The target is an anti-sigma factor antagonist from Actinomycetes: MRDSDPTSTEPTPLSDLSAPEPVDARLTVDLVFDDGTVIVSPVGELDYDSVHVLRGRLREALDRSAERVVVDCRGIAFCDSTGLNLLLTTRLEALRAQRTLVLARVASPMARLLELTGTDAVFDIRPDLTAPAAC

The starting design is an 81-residue minibinder: PPPRRAPLPPENVERVRRHLRRVGDRPIFAVLEDEAGEFVYLKIERIGGRYVILAERESEDEPVVYEADDPEAALREFLGQ

Predicted complex (target, then binder):
């Protein structure tokens, strides 16, 4: 003589939808504050998937600069036209805020992208981080 | 004699794949470096539902156009199998 219980089913509400986390495309951005200048140093890849990381740091840099924002491009291993558009937009925002955007140490893949798109004449591009003579 | 074409690093292959999957109404421009340090200039477009890659290398006199009906096929054309 045997008794067996029916299998019990737990009514477990699984209502949590885990939102997908944004995927960083290996871009990190450091800010260094130097008098009226903020130096923004992205390292890694600047493309559609990572551009939001740099956008946020550029916003912070503009808010905290008094005269200029310098983007140190030496660490940019890759940049496409999406990343370029962010820089162009940031330049316009800086101009409206009576500040300047400078690109420093532009490396060869990015330098070639600027030439390909004709935007190398648009940016203030410098070979190093040395500020020009003030004024 | 045909110029030597070094392969793209796997990261650059993935960048091309990603661009093909994301390209919309406007072209995407990019410059990639192959494993030998030569630059490959890319214009990636979507024209009439087809995926088009225009590729230029400084070591070659003419650009090469690759096109296909879907992103993976275009990538395979570009990589030359």
């Amino acid at each position: 003589m045997r008794d067996s219980d029916p299998t019990s089913t737990e009514p477990t509400p699984l209502s949590d939808l885990s939102a997908p986390e944004p995927v960083d495309a290996r871009l990190t951005v450091d800010l260094v504050f130097d008098d009226g200048t903020v130096i923004v140093s992205p390292v890694g890849e600047l493309d559609y998937d990572s551009v939001h990381v740099l956008r946020g740091r550029l916003r912070e840099a503009l808010d905290r600069s008094a005269e200029r924002v310098v983007v140190d491009c030496r660490g940019i291993a890759f940049c496409d036209s999406t990343g370029l558009n962010l820089l162009l937009t940031t330049r316009l925002e800086a101009l409206r805020a009576q500040r300047t955007l400078v690109l420093a140490r532009v490396a060869s893949p990015m330098a070639r992208l600027l030439e390909l798109t004709g935007t190398d004449a648009v940016f203030d591009i410098r070979p190093d981080l040395t500020a020009p003579a003030a004024c | 004699p045909p110029p030597r074409r070094a392969p793209l690093p796997p990261e650059n292959v993935e960048r091309v794949r990603r661009h093909l999957r994301r390209v919309g109404d406007r072209p995407i421009f990019a410059v990639l470096e192959d494993e030998a340090g030569e630059f490959v200039y890319l214009k990636i477009e979507r024209i009439g539902g087809r995926y088009v890659i225009l590729a230029e290398r400084e070591s070659e006199d003419e650009p090469v156009v690759y096109e296909a009906d879907d992103p993976e096929a275009a990538l395979r054309e570009f990589l030359g199998q």

The site combines loops and helices of the target. The binder's first helix lays R15, R18 and R22 against the target's acidic E45, D47 and D49, while its first strand runs past target F78, S81 and L113. Its second strand and a loop meet the patch around target P109 and R112. Every structure and binding outcome here comes from computation, not measurement. Each trial is compared with the reference, meaning the best design so far.

True or false: with F39->P, the binder is no longer predicted to bind as well as the reference. True, it is expected to bind less well. Binder F39, on the second strand, rests against target S108, P109 and R112, and the variant cannot be placed reliably on the target. Proline removes both the aromatic ring and a backbone hydrogen-bond donor, and either loss could matter.

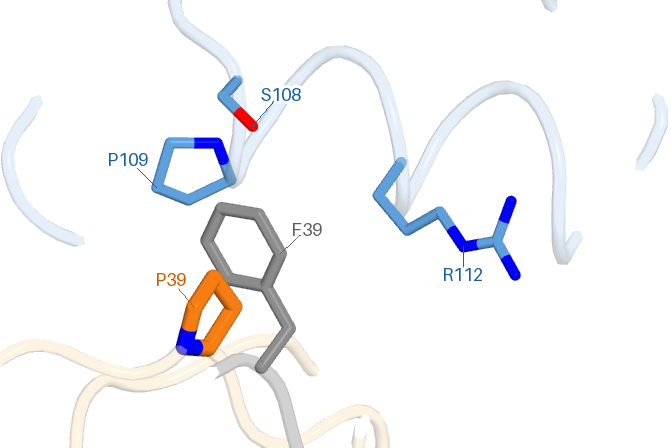
The swap F39->P, with the old side chain gray, the new one orange, and target S108, P109 and R112 blue. Throughout, dashed lines are the polar contacts of just the one model drawn; the text goes by what most predictions agree on, which may be fewer bonds.

Is the F39->Q variant predicted to be worse at binding than the reference? Yes, worse. Again no dependable bound arrangement emerges. Glutamine suits a strand much better than proline does, which suggests that the ring's contact with target S108, P109 and R112 is itself valuable.

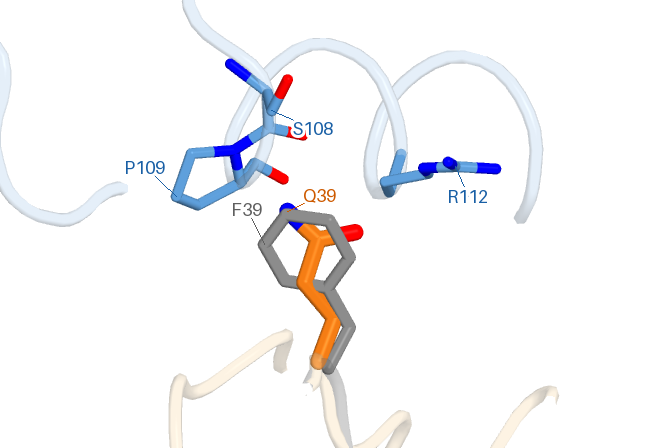
F39->Q, laid onto the earlier design's pose, beside target S108, P109 and R112.

Could you assess whether E11->R makes a better or a worse binder? A better one, by prediction, and it becomes the reference. Binder E11, on the first helix, puts a negative charge near target E45. Arginine makes no lasting contact, so the gain probably comes from relieving that repulsion.

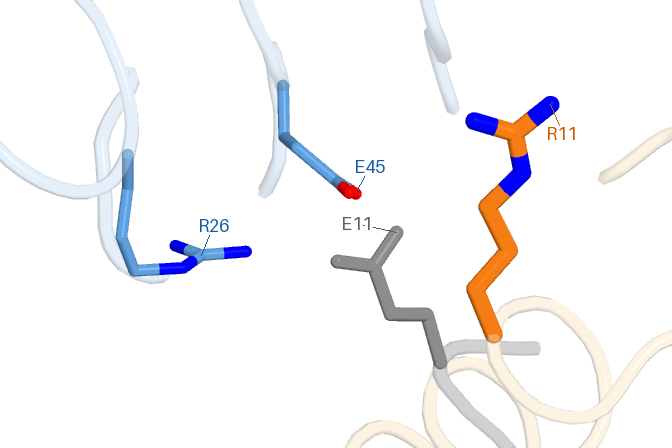
E11->R, with target R26 and E45.

Would you expect the A30->K variant to bind less or more avidly than the reference? Far less avidly, as modelled. Binder A30, on the first strand, sits against target F78, and with lysine the binder finds no convincing placement. A long, charged chain is plausibly a poor fit where a methyl group meets an aromatic ring.

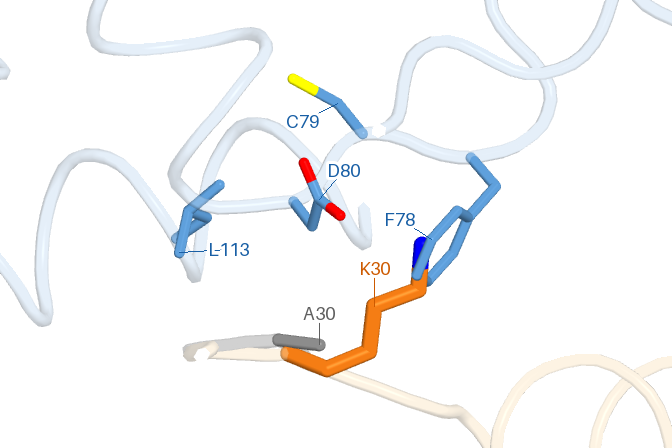
A30->K, laid onto the earlier design's pose, among target F78, C79, D80 and L113.

True or false: with Y41->R, predicted binding falls short of the reference. True, it is computed to be weaker. In the reference, binder Y41 on the second strand leans on target L116, whereas the variant's position is uncertain. A ring likely covers that leucine better than a flexible, charged side chain can.

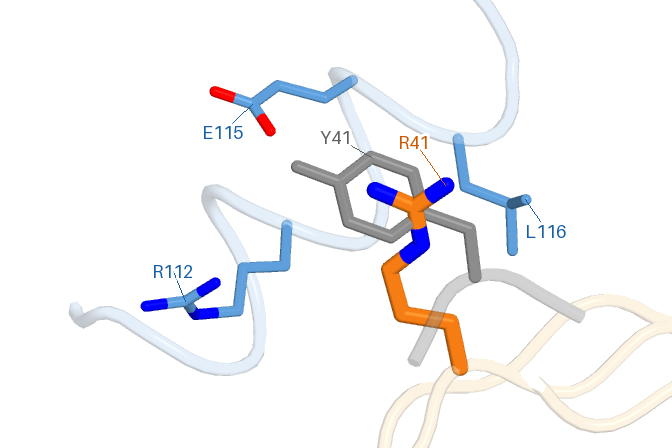
Y41->R, with target R112, E115 and L116.

Is the variant combining R15->D and A30->E worse at binding than the reference? Yes, the prediction is far worse. Binder R15 forms a salt bridge with target E45 and, like binder A30, touches target F78. The variant has no trustworthy bound structure. Adding acids near an acidic surface looks unfavorable, but this trial cannot divide the blame.

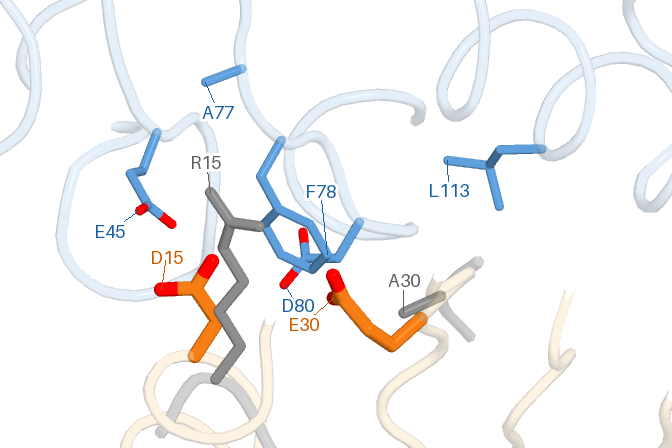
R15->D and A30->E, laid onto the earlier design's pose, with target E45, A77, F78, D80 and L113.

Can you judge whether R15->Q alone gives a better or a worse binder? A far worse one, according to the prediction. Glutamine is polar but neutral, so it cannot keep the salt bridge to target E45, and no clear binding mode remains. Even without an added acid, losing this arginine appears costly.

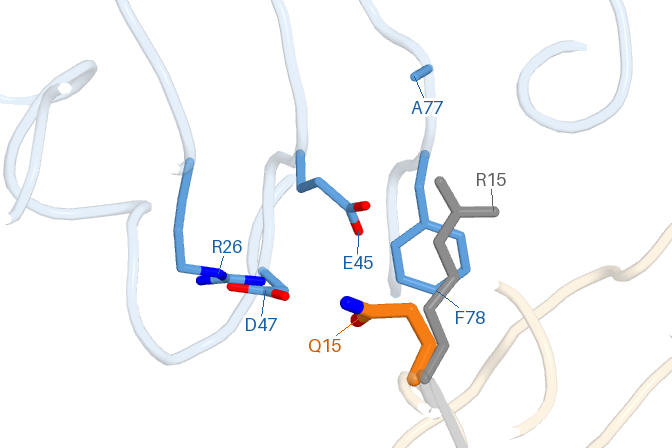
R15->Q, laid onto the earlier design's pose, with target R26, E45, D47, A77 and F78.

May I ask whether the variant with H19->A and F29->I binds less or more avidly than the reference? Far more avidly, as computed, and both swaps carry forward. Binder H19, on the first helix, touches target F78 and D80 and hydrogen-bonds to the latter, while alanine has no steady partner. On the first strand, binder I29 keeps the backbone hydrogen bonding to target S81 but sheds phenylalanine's packing against S81 and L116. These lost contacts do not explain the gain, and neither swap can be credited alone.

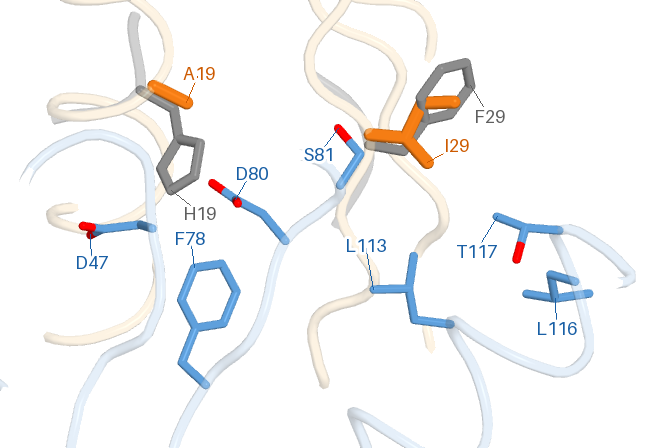
H19->A and F29->I, with target D47, F78, D80, S81, L113, L116 and T117.

True or false: with R15->F, the binder no longer holds the target as well as the reference. True, and the predicted loss is large. Phenylalanine could in principle lie against target F78, but it offers no charge to target E45, and the variant settles into no reliable position. Hydrophobic bulk seems no substitute for arginine here.

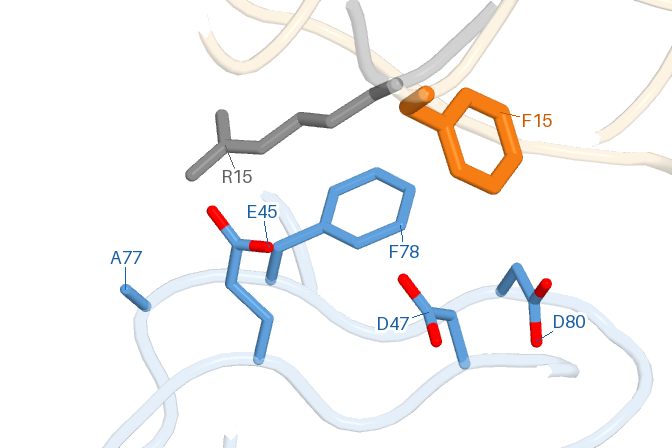
R15->F, with target E45, D47, A77, F78 and D80.

Is the variant with E45->Q, a swap at the binder's own E45, worse at binding than the reference? No, it is predicted to be better, and it becomes the reference. Neither side chain at this second-strand position steadily touches the target, so contacts offer no explanation. Shedding negative charge may help against a site rich in acids.

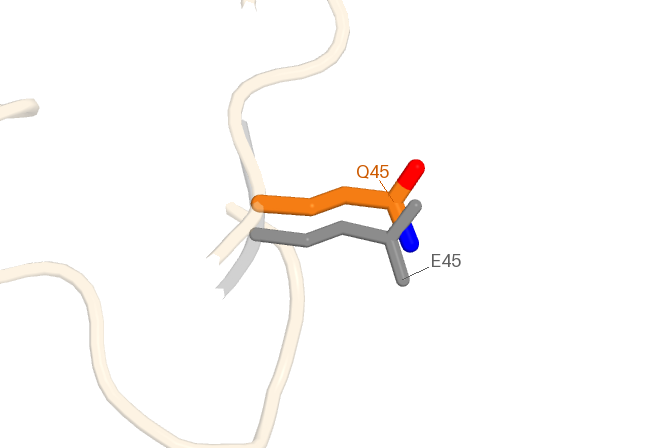
The binder's E45->Q, with no target residue close enough to be drawn.

Could you assess whether F39->N together with E58->Q makes a better or a worse binder? A worse one, as modelled. Binder N39 still reaches target R112 but gives up S108 and P109, while Q58, in a binder loop, loses the salt bridge to target R112. Either loss could contribute, though the first agrees with the earlier swaps of binder F39.

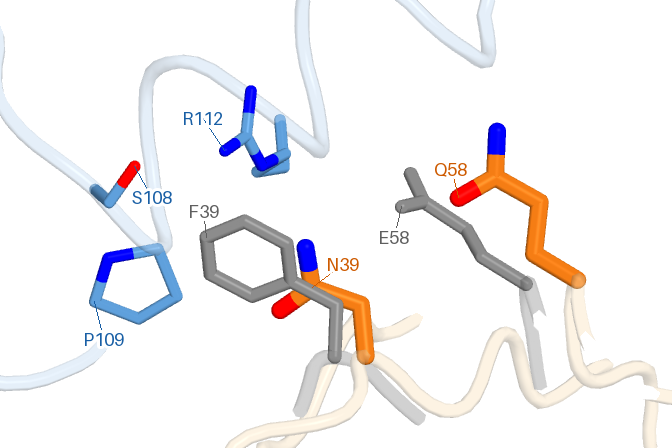
F39->N and E58->Q, with target S108, P109 and R112.

Would you say the I29->Y variant binds less or more avidly than the reference? About equally, by prediction, so isoleucine stays. Binder I29 touches target L113 in the current reference, whereas tyrosine lies against target S81, L116 and T117. Both keep the backbone hydrogen bonding to S81, which may matter more than the side chain's shape.

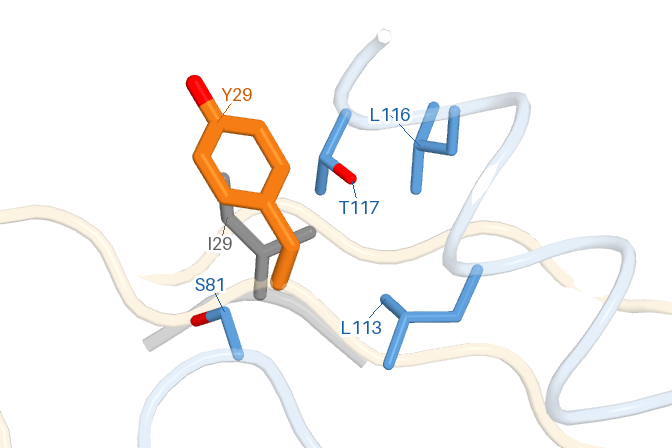
I29->Y, with target S81, L113, L116 and T117.

True or false: with E33->Y, the binder no longer matches the reference. False; it is expected to bind about as well, and the reference is unchanged. Binder E33, on the first strand, only grazes target P109, and tyrosine finds no lasting contact. This position seems peripheral.

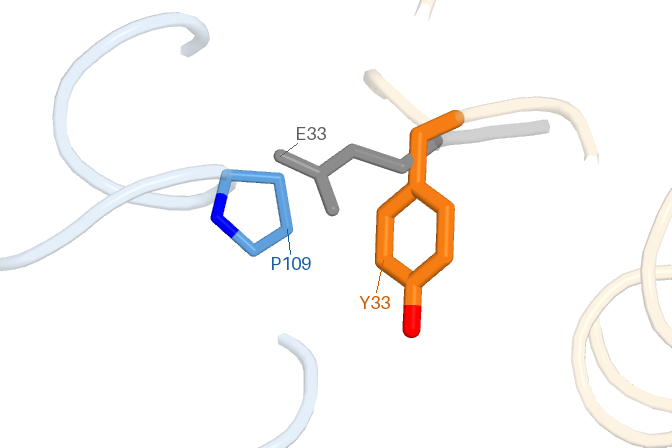
E33->Y, with target P109.

Is the R18->H variant predicted to be worse at binding than the reference? Yes, worse. In the reference, binder R18 forms a salt bridge with target D49 and lies against target R26 despite their like charges. Histidine touches and hydrogen-bonds to D49, but this shorter, mostly neutral residue probably cannot match the ion pair.

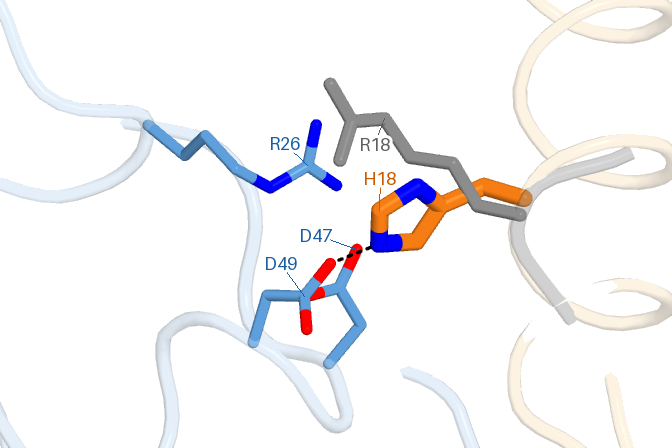
R18->H, with target R26, D47 and D49.

Could I trouble you to judge whether R15->Y gives a better or a worse binder? A far worse one, as computed. Tyrosine packs against target D47, F78 and D80 and hydrogen-bonds to D80, but the salt bridge to target E45 is gone. Binder R18 leaves target R26 and pairs with target D47, while binder I28 loses touch with target D80. The new contacts apparently do not repay what arginine provides.

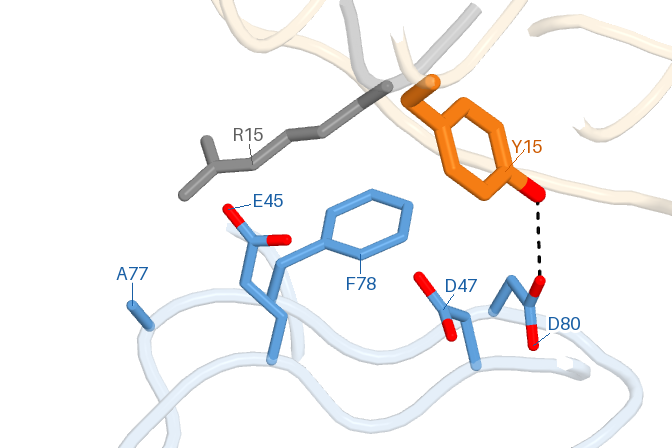
R15->Y, with target E45, D47, A77, F78 and D80.

May I ask whether the A30->L variant binds less or more avidly than the reference? Less avidly, the prediction says. Leucine still meets target F78, but neighboring binder V31 comes away from target P109. Together with the lysine result, this suggests there is little room here, even for a nonpolar side chain.

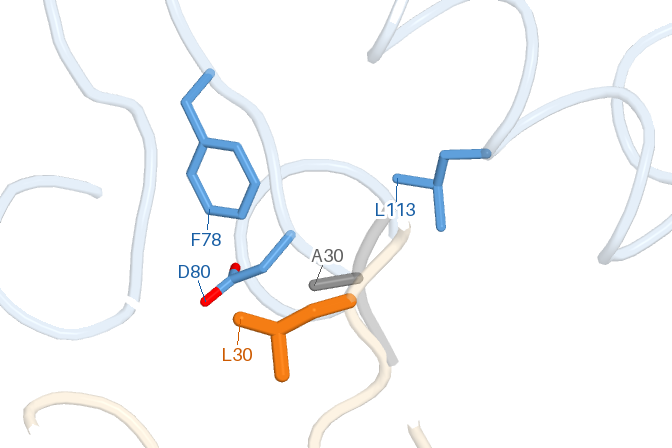
A30->L, with target F78, D80 and L113.

The best design overall carries E11->R, H19->A, F29->I and E45->Q. It is predicted to bind far better than the starting design, with a confidently modelled interface.

Its sequence is: PPPRRAPLPPRNVERVRRALRRVGDRPIIAVLEDEAGEFVYLKIQRIGGRYVILAERESEDEPVVYEADDPEAALREFLGQ

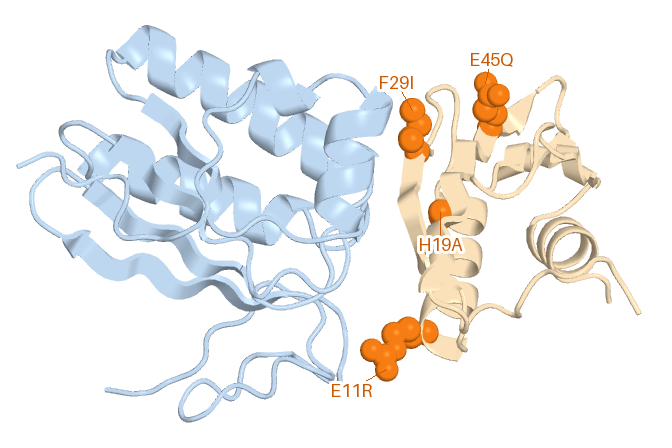
The whole final complex, with the target pale blue, the binder pale orange, and side chains that differ from the start as orange spheres.

What, then, does this target want from a binder? The predictions favor a helix that presents arginines to the target's acidic loop. Binder R15 stands out, pairing with target E45 while lying against F78, and binder R18 and R22 pair with target D49. On the binder's first strand, they favor backbone hydrogen bonding from position 29 to target S81, with isoleucine or tyrosine serving comparably, and a small alanine at 30 against target F78. The binder's nonpolar I28, V31 and L32 complete that surface, though they, like R22, go untested. Binder F39 and Y41 are favored as aromatics over target P109 and L116, respectively, and binder E58 supplies an acid for target R112.

The predictions argue against replacing binder R15, enlarging A30, or trading the rings at 39 and 41 for polar side chains. They also disfavor glutamate at binder positions 11 and 45, and prefer alanine at 19 with isoleucine at 29 to the original histidine and phenylalanine.